# Reading an antibody interface with a heme-binding protein

The target is a heme-binding protein, or possibly one domain of it: MENPEMLVLVQKMYDAIEQLIPVYMEMHADECISHGNLAVCIIDDRGVVHGKMFGTNQARLRQSYKVAWTKASQVWLTGVKTGAYERMVFNKEVDENANGIDAPDLIGWEGGQPLTLKDGTILSVGFSGFRGTTDLEIMVKALAAAEQR

The starting design is an antibody Fv with heavy and light chains: VH: QVQLVESGGGVVRPGRSLRLSCAASGFTFSDYDMNWVRQAPGKGLEWVAYISTSGDTQYYRDSVKGRFTISRDDSKNTLYLQMNSLRTEDTAVYYCARGPLRDDNVYSYNESLDVWGLGTTVTVSS VL: DIVMTQSPLSLSVTPGEPASISCRSSQSLVNVLSLNDLDWYLQKPGHSPQLLIYLASNRLSGVPDRFSGSGSGTEYTLKISRVEAEDVGVYYCMQSFRGQLTFGQGTKLEIK

The predicted pose of the binder on its target:
């Protein structure tokens, strides 16, 4: 069962991402890493999976989406950013096998995060293809844009 | 043209502190993860600490955790290692090393160390 | 804590002959993209370490093609097809699978 309002919000987020991509492509590191091939996975509060790929290299996009899904699903299970969760496991703050995440599925790469909507709904998000800091930032900006009028 | 230059090494007594610096040039420092690696005299390589591009994530080897602090100042293109409560087993050459910027059809998050400095020597002795 | 074990620790080779160094990890180094998070470094006498091979089998630009890496999971090999005098030094494997880096003990390569 889908939420029509959620579908509209997600589409607005995709539109914002598409507008932001050219801006990040001006940065040498993000252009060099991605070559314009990016993926997003969003798991909503009802467990519905939304995803989109941006770019033209299908082989690269297949890999990028696998990473975006792995980030988003780990966030959905743990409630924390992917980098923070790996730190918690490494520092023995949580058991390595907690939440049913084992190697090779455990991911510490930045770009997975929870995002809170204005109404308090939490999305579990994974973005892949840019640097880890850019993968996080683009989604924060995309949500902000999508929630404006 | 890409270069890392360490400084701040010296001879100190156990229990004292040192701060190492690593000056980066020839690349956009803020785009890269950074690491410290050490090598005791006549011994192998030993990773010490990691810092992410944002500075939000740091990892330390167990033997230095709580005593050493890695940090970066992107406005100065400089990596730091604050070493407190030094012990004789911390005696080593300390290298700074740059993590990768992956290209093309492979973007891997492994921390290959593709640029190394010349090292700075820390000697902790009574 | 991932332990990296190299074999042999010392190797003496006649110039022009092949050399082989193995590296074993205490855990699989396969990442979420099915790539092997294993590097090989060379430290020549009196110098800083230098990266030779990344992701188990990829030569860094400028590394001679007589160097090759192979392996997967927990077992990896560095081969030199024809050892030259400039290859003398200590070879290290390193893993970065979980964001913590650990090196093998090193393999000293000498010329007979």

Every structure and outcome here comes from computation, and none reflects a measured affinity. Residues are numbered sequentially along each chain.

In the starting model, heavy CDR3 rests Leu101 on target Ala29 and Ile33, and Tyr109 on target Trp109. Heavy Tyr107 lies against target Arg60 and Val67 and hydrogen-bonds to target Ser128. Light Val32 and Leu33 also meet target Trp109, while light Phe97 covers target Ala103. From CDR2, heavy Tyr59 reaches a target helix carrying Glu86, Arg87 and Phe90.

Each design is compared with its parent, the best design so far.

## Design 1: heavy Tyr109Ile and light Gly99Arg

Together, these substitutions make predicted binding stronger. Heavy Ile109 touches target Trp109, as the tyrosine does. Light Gly99 has no lasting contact, whereas arginine lies against target Phe90 and forms a salt bridge with target Glu86. That makes arginine the likelier contributor, though the pair does not separate their effects. Both carry forward.

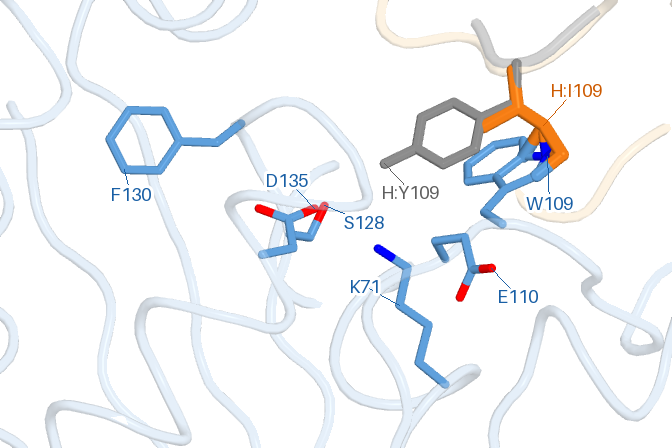
Heavy Tyr109Ile, with the old side chain gray, the new one orange, and target residues including Trp109 and Phe130 blue. The close-ups each come from a single predicted structure, whose polar contacts are dashed; only those that persist from model to model count as bonds in the text.

## Design 2: heavy Leu101Arg and Asp103Thr

Once these substitutions are made, the modelled interaction is undermined. Heavy Arg101 gives up leucine's packing with target Ala29 and Ile33 and only grazes target His28. Heavy position 103 trades target Cys32 for Ala29. A charge probably suits this nonpolar patch poorly, but either change could be responsible. The parent stays.

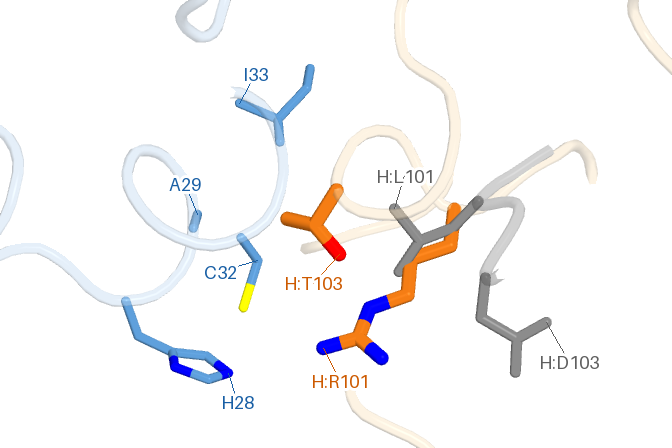
Heavy Leu101Arg and Asp103Thr near target His28, Ala29, Cys32 and Ile33, with the parent overlaid on the new pose.

## Design 3: heavy Ile109Tyr and light Arg98Glu

This pair is expected to make the binder superior to its parent. The restored heavy tyrosine keeps the contact with target Trp109. Light position 98 loses its salt bridge to target Glu96 and finds no steady replacement, so these contacts do not explain the gain. This design becomes the parent.

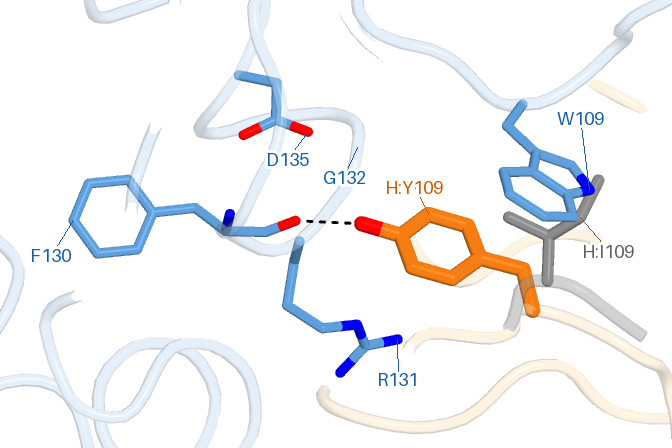
Heavy Ile109Tyr beside target Trp109, Phe130 and Asp135.

## Design 4: light Glu98Arg

Reversing the light substitution alone leaves a weaker predicted binder. The salt bridge to target Glu96 returns, and heavy Lys65 gains a hydrogen bond to target Asn91. However, heavy Tyr59 and Tyr107 lose hydrogen bonds to the target's Arg87 backbone and Ser128, respectively. The bridge may come at the expense of fit elsewhere. Light Glu98 stays.

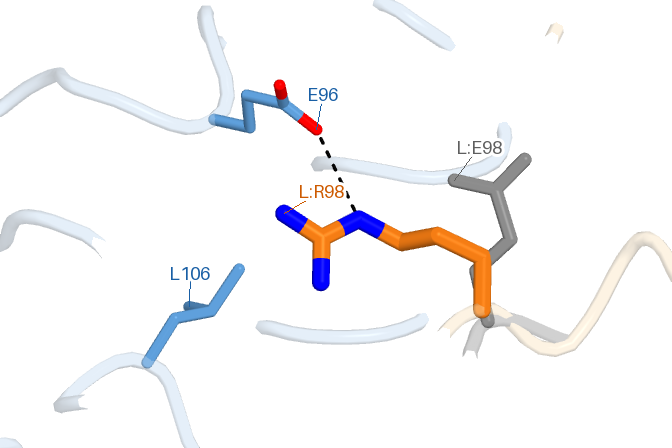
Light Glu98Arg near target Glu96 and Leu106.

## Design 5: heavy Tyr59Asp and Tyr109Asp

Predicted binding with these aspartates worsens sharply. In the parent, heavy Tyr59 spans target Glu86, Arg87 and Phe90, and heavy Tyr109 meets target Trp109. The variant cannot be placed reliably, so its contacts are unknown. Replacing broad rings with short acids plausibly removes packing, and neither change is kept.

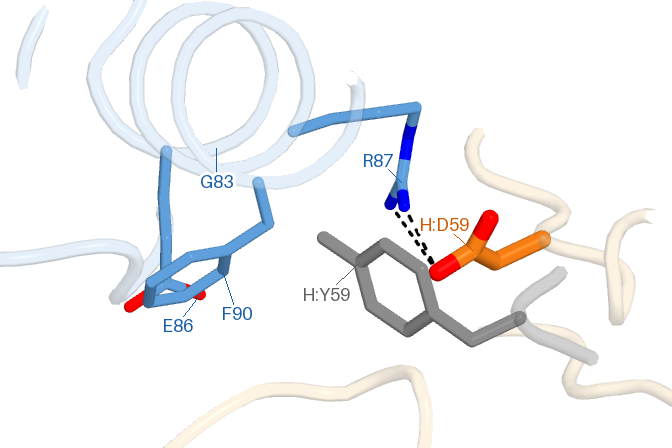
Heavy Tyr59Asp with target Glu86, Arg87 and Phe90.

## Design 6: heavy Leu101Ile

This substitution makes computed binding weaker. Isoleucine still reaches target Ala29 and Ile33 but misses target Cys32, and heavy Tyr107 loses its hold on target Val67 and Ser128. Branching closer to the backbone may alter how the loop sits, so hydrophobicity alone seems insufficient. Leucine stays.

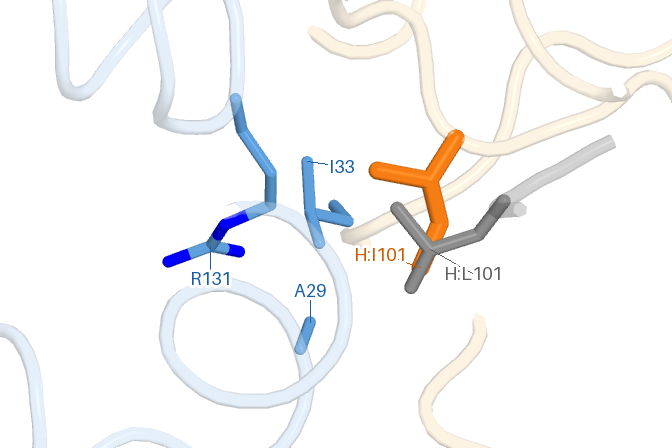
Heavy Leu101Ile near target Ala29, Ile33 and Arg131, with the parent overlaid on the new pose.

## Design 7: heavy Leu101Lys

Once lysine is introduced, the predicted interaction is severely undermined. Leucine's contacts with target Ala29, Cys32 and Ile33 vanish, and lysine finds no stable partner. Alongside the arginine and isoleucine variants, this suggests that the patch prefers both leucine's shape and its nonpolar character. The parent is unchanged.

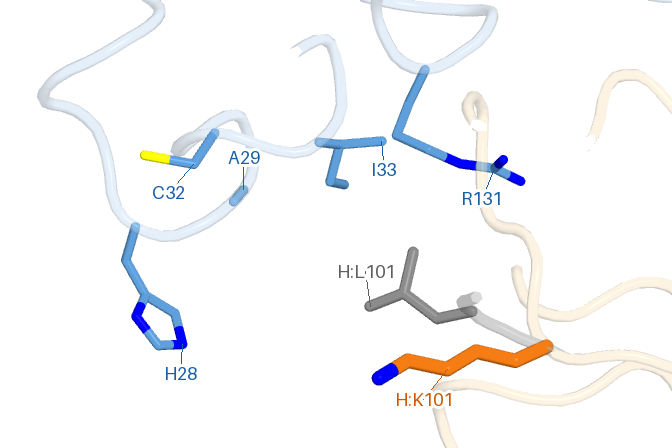
Heavy Leu101Lys with target Ala29, Cys32 and Ile33.

## Design 8: heavy Thr53Tyr and light Arg99Asn

These substitutions are predicted to make the binder far inferior to its parent. Heavy Tyr53 gains contacts along target Arg131 to Thr133, while light Asn99 keeps target Phe90 but loses the bridge to target Glu86. The antibody shifts, forming salt bridges elsewhere and loosening heavy Tyr59 from its helix. This pair alone cannot show which change is costly, and it is dropped.

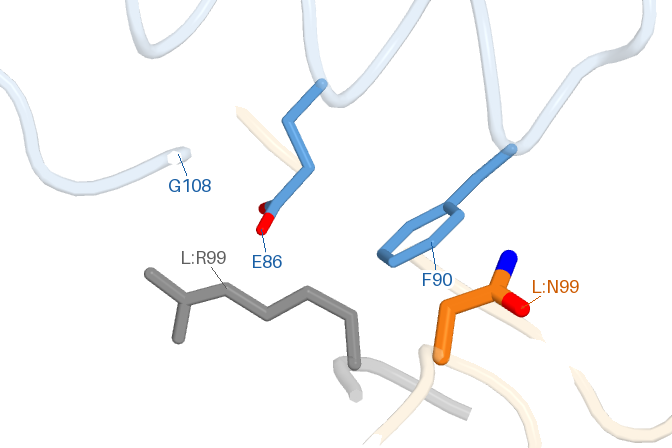
Light Arg99Asn near target Glu86, Phe90 and Gly108.

## Design 9: heavy Arg102Lys and light Phe97Tyr

These conservative substitutions leave a much weaker binder in the model. Heavy position 102 only skims the target with either side chain. Light Phe97 sits against target Ala103 and Pro104, which tyrosine merely brushes. The pose moves, and heavy Leu101 and Tyr107 lose contacts. An added hydroxyl may fit that nonpolar spot poorly, although the lysine could also matter. Neither is kept.

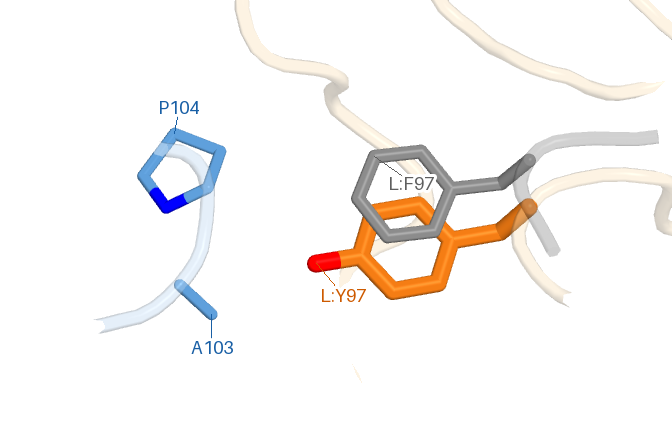
Light Phe97Tyr beside target Ala103 and Pro104.

## Design 10: light Val32Ser and Phe97His

Computed binding with this pair worsens greatly, and no dependable pose emerges. In the parent, light Val32 touches target Trp109 and hydrogen-bonds through its backbone to target Lys66, while light Phe97 covers target Ala103 and Pro104. Making both side chains more polar probably sacrifices hydrophobic packing. The parent stays.

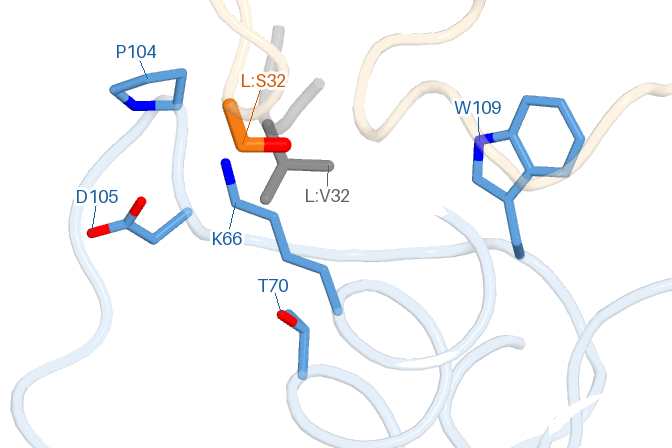
Light Val32Ser with target Lys66, Thr70 and Trp109.

## Design 11: heavy Thr53Tyr

On its own, this substitution makes predicted binding stronger. Threonine has no consistent contact, but the longer tyrosine lies against target Arg131 and Thr133. It hydrogen-bonds to the target's Gly132 and Thr133 backbone and to the Thr133 side chain. This design becomes the parent. It differs from design 8 only at light position 99, which points to Arg99Asn as the cause of that loss.

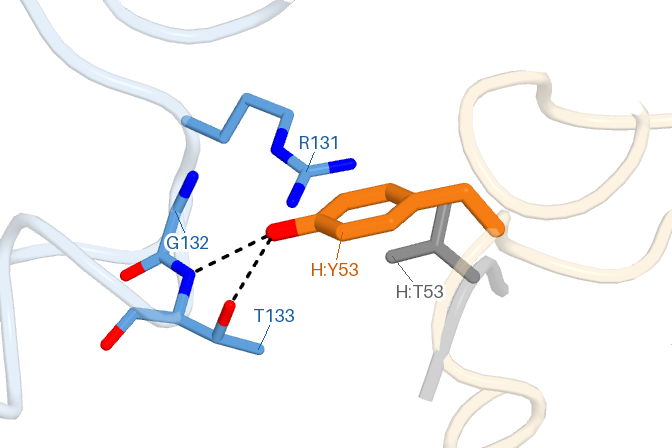
Heavy Thr53Tyr beside target Arg131, Gly132 and Thr133.

## Design 12: heavy Tyr107Pro and light Gln100Pro

Once both prolines are in place, the modelled interaction is weakened. Heavy Tyr107 nestles among target Arg60, Gln63, Ser64 and Val67, hydrogen-bonding to target Ser128 and the Gly129 backbone. Proline retains only target Arg60 and Gln63. Light position 100 grazes target Phe90 either way, so the missing tyrosine is the likelier explanation. Neither change advances.

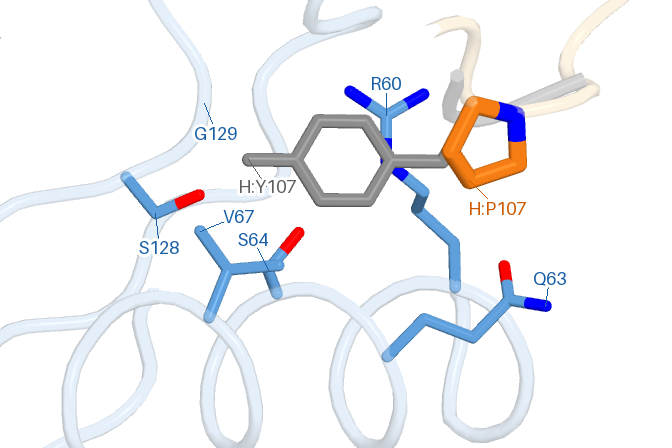
Heavy Tyr107Pro with target Arg60, Gln63, Val67 and Ser128.

## Design 13: heavy Tyr107Gly and Tyr109Val

This pair is expected to make the binder inferior to its parent. Heavy Gly107 offers just a backbone hydrogen bond to target Trp109, and heavy Val109 hardly reaches target Glu86 and Trp109. The antibody resettles, with heavy Asp103 forming a salt bridge to target Arg60, but the new contacts apparently cannot replace the rings. The parent stays.

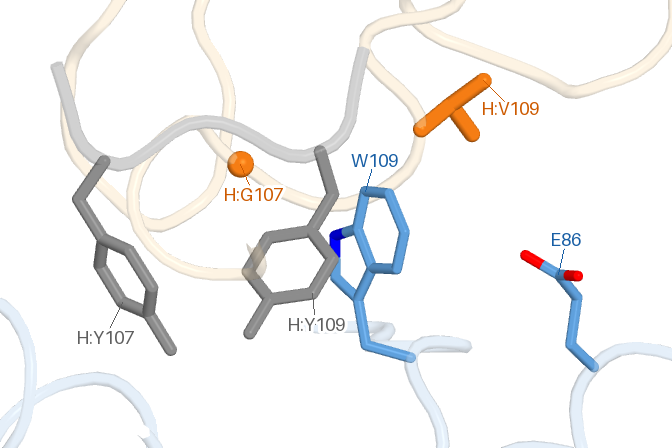
Heavy Tyr107Gly and Tyr109Val near target Glu86 and Trp109, with the parent overlaid on the new pose.

## Design 14: light Val30Tyr and Arg99Thr

These substitutions leave a far weaker predicted binder. Light position 30 brushes target Pro104 before and after. Light Thr99 keeps target Phe90 but cannot form the salt bridge to target Glu86, and the pose changes. The resemblance to design 8 suggests that arginine's reach and charge matter, though light Tyr30 may contribute. Both are dropped.

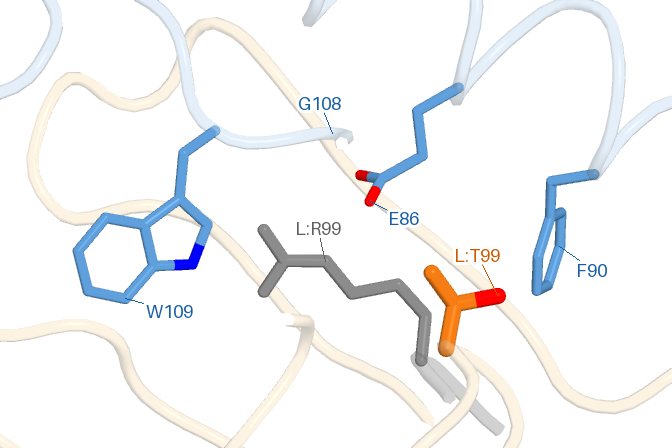
Light Arg99Thr near target Glu86, Phe90 and Trp109.

## Design 15: heavy Arg102Pro and Tyr107Pro

Modelled binding with these prolines worsens. Heavy position 102 remains marginal, while heavy Pro107 touches target Trp109 in place of tyrosine's network around target Val67 and Ser128. Lost packing, lost hydrogen bonds and a more constrained loop could all contribute. The parent is retained.

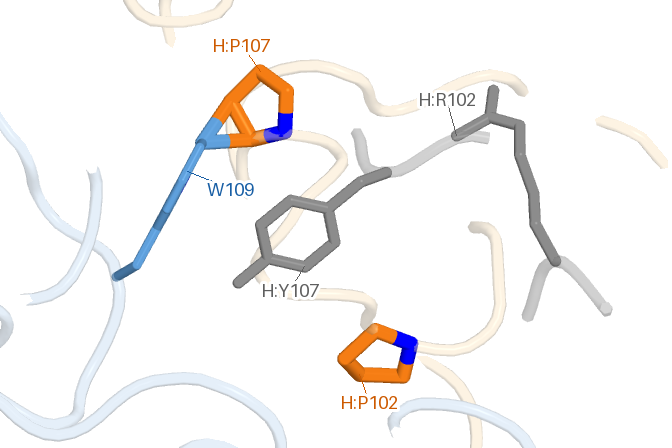
Heavy Arg102Pro and Tyr107Pro with target Trp109, with the parent overlaid on the new pose.

## The final design

Design 11 is the best overall, with far better predicted binding than the start. It carries heavy Thr53Tyr, light Arg98Glu and light Gly99Arg.

Its sequence is: VH: QVQLVESGGGVVRPGRSLRLSCAASGFTFSDYDMNWVRQAPGKGLEWVAYISYSGDTQYYRDSVKGRFTISRDDSKNTLYLQMNSLRTEDTAVYYCARGPLRDDNVYSYNESLDVWGLGTTVTVSS VL: DIVMTQSPLSLSVTPGEPASISCRSSQSLVNVLSLNDLDWYLQKPGHSPQLLIYLASNRLSGVPDRFSGSGSGTEYTLKISRVEAEDVGVYYCMQSFERQLTFGQGTKLEIK

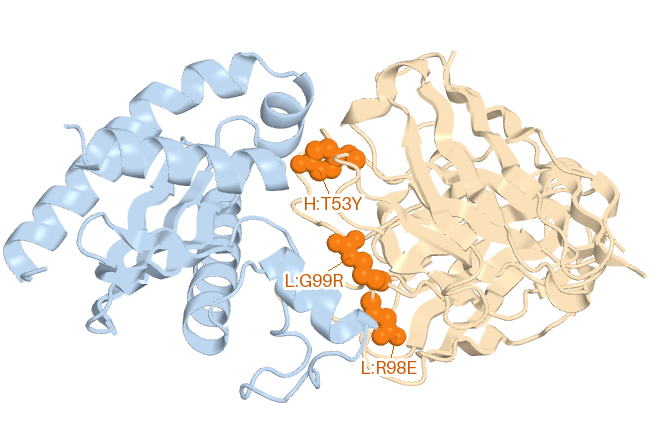
The final complex, with the target pale blue, the binder pale orange, and side chains that differ from the start as orange spheres.

## What this target wants

The predictions favor a long, positive side chain at light position 99, where arginine pairs with target Glu86 and lies against target Phe90. They favor tyrosine at heavy 53, reaching target Arg131 to Thr133, and leucine at heavy 101, on target Ala29 and Ile33. At light 98, they prefer glutamate even though arginine offers a salt bridge.

Evidence from paired substitutions is less direct, but supports keeping tyrosines at heavy 59 and 107 for packing and hydrogen bonds. It also supports a bulky hydrophobic or aromatic residue at heavy 109, and nonpolar light Val32 and Phe97.

The predictions discourage putting charged or polar groups on the nonpolar patches, shortening light Arg99 to a neutral residue, and trading heavy Tyr107 for glycine or proline.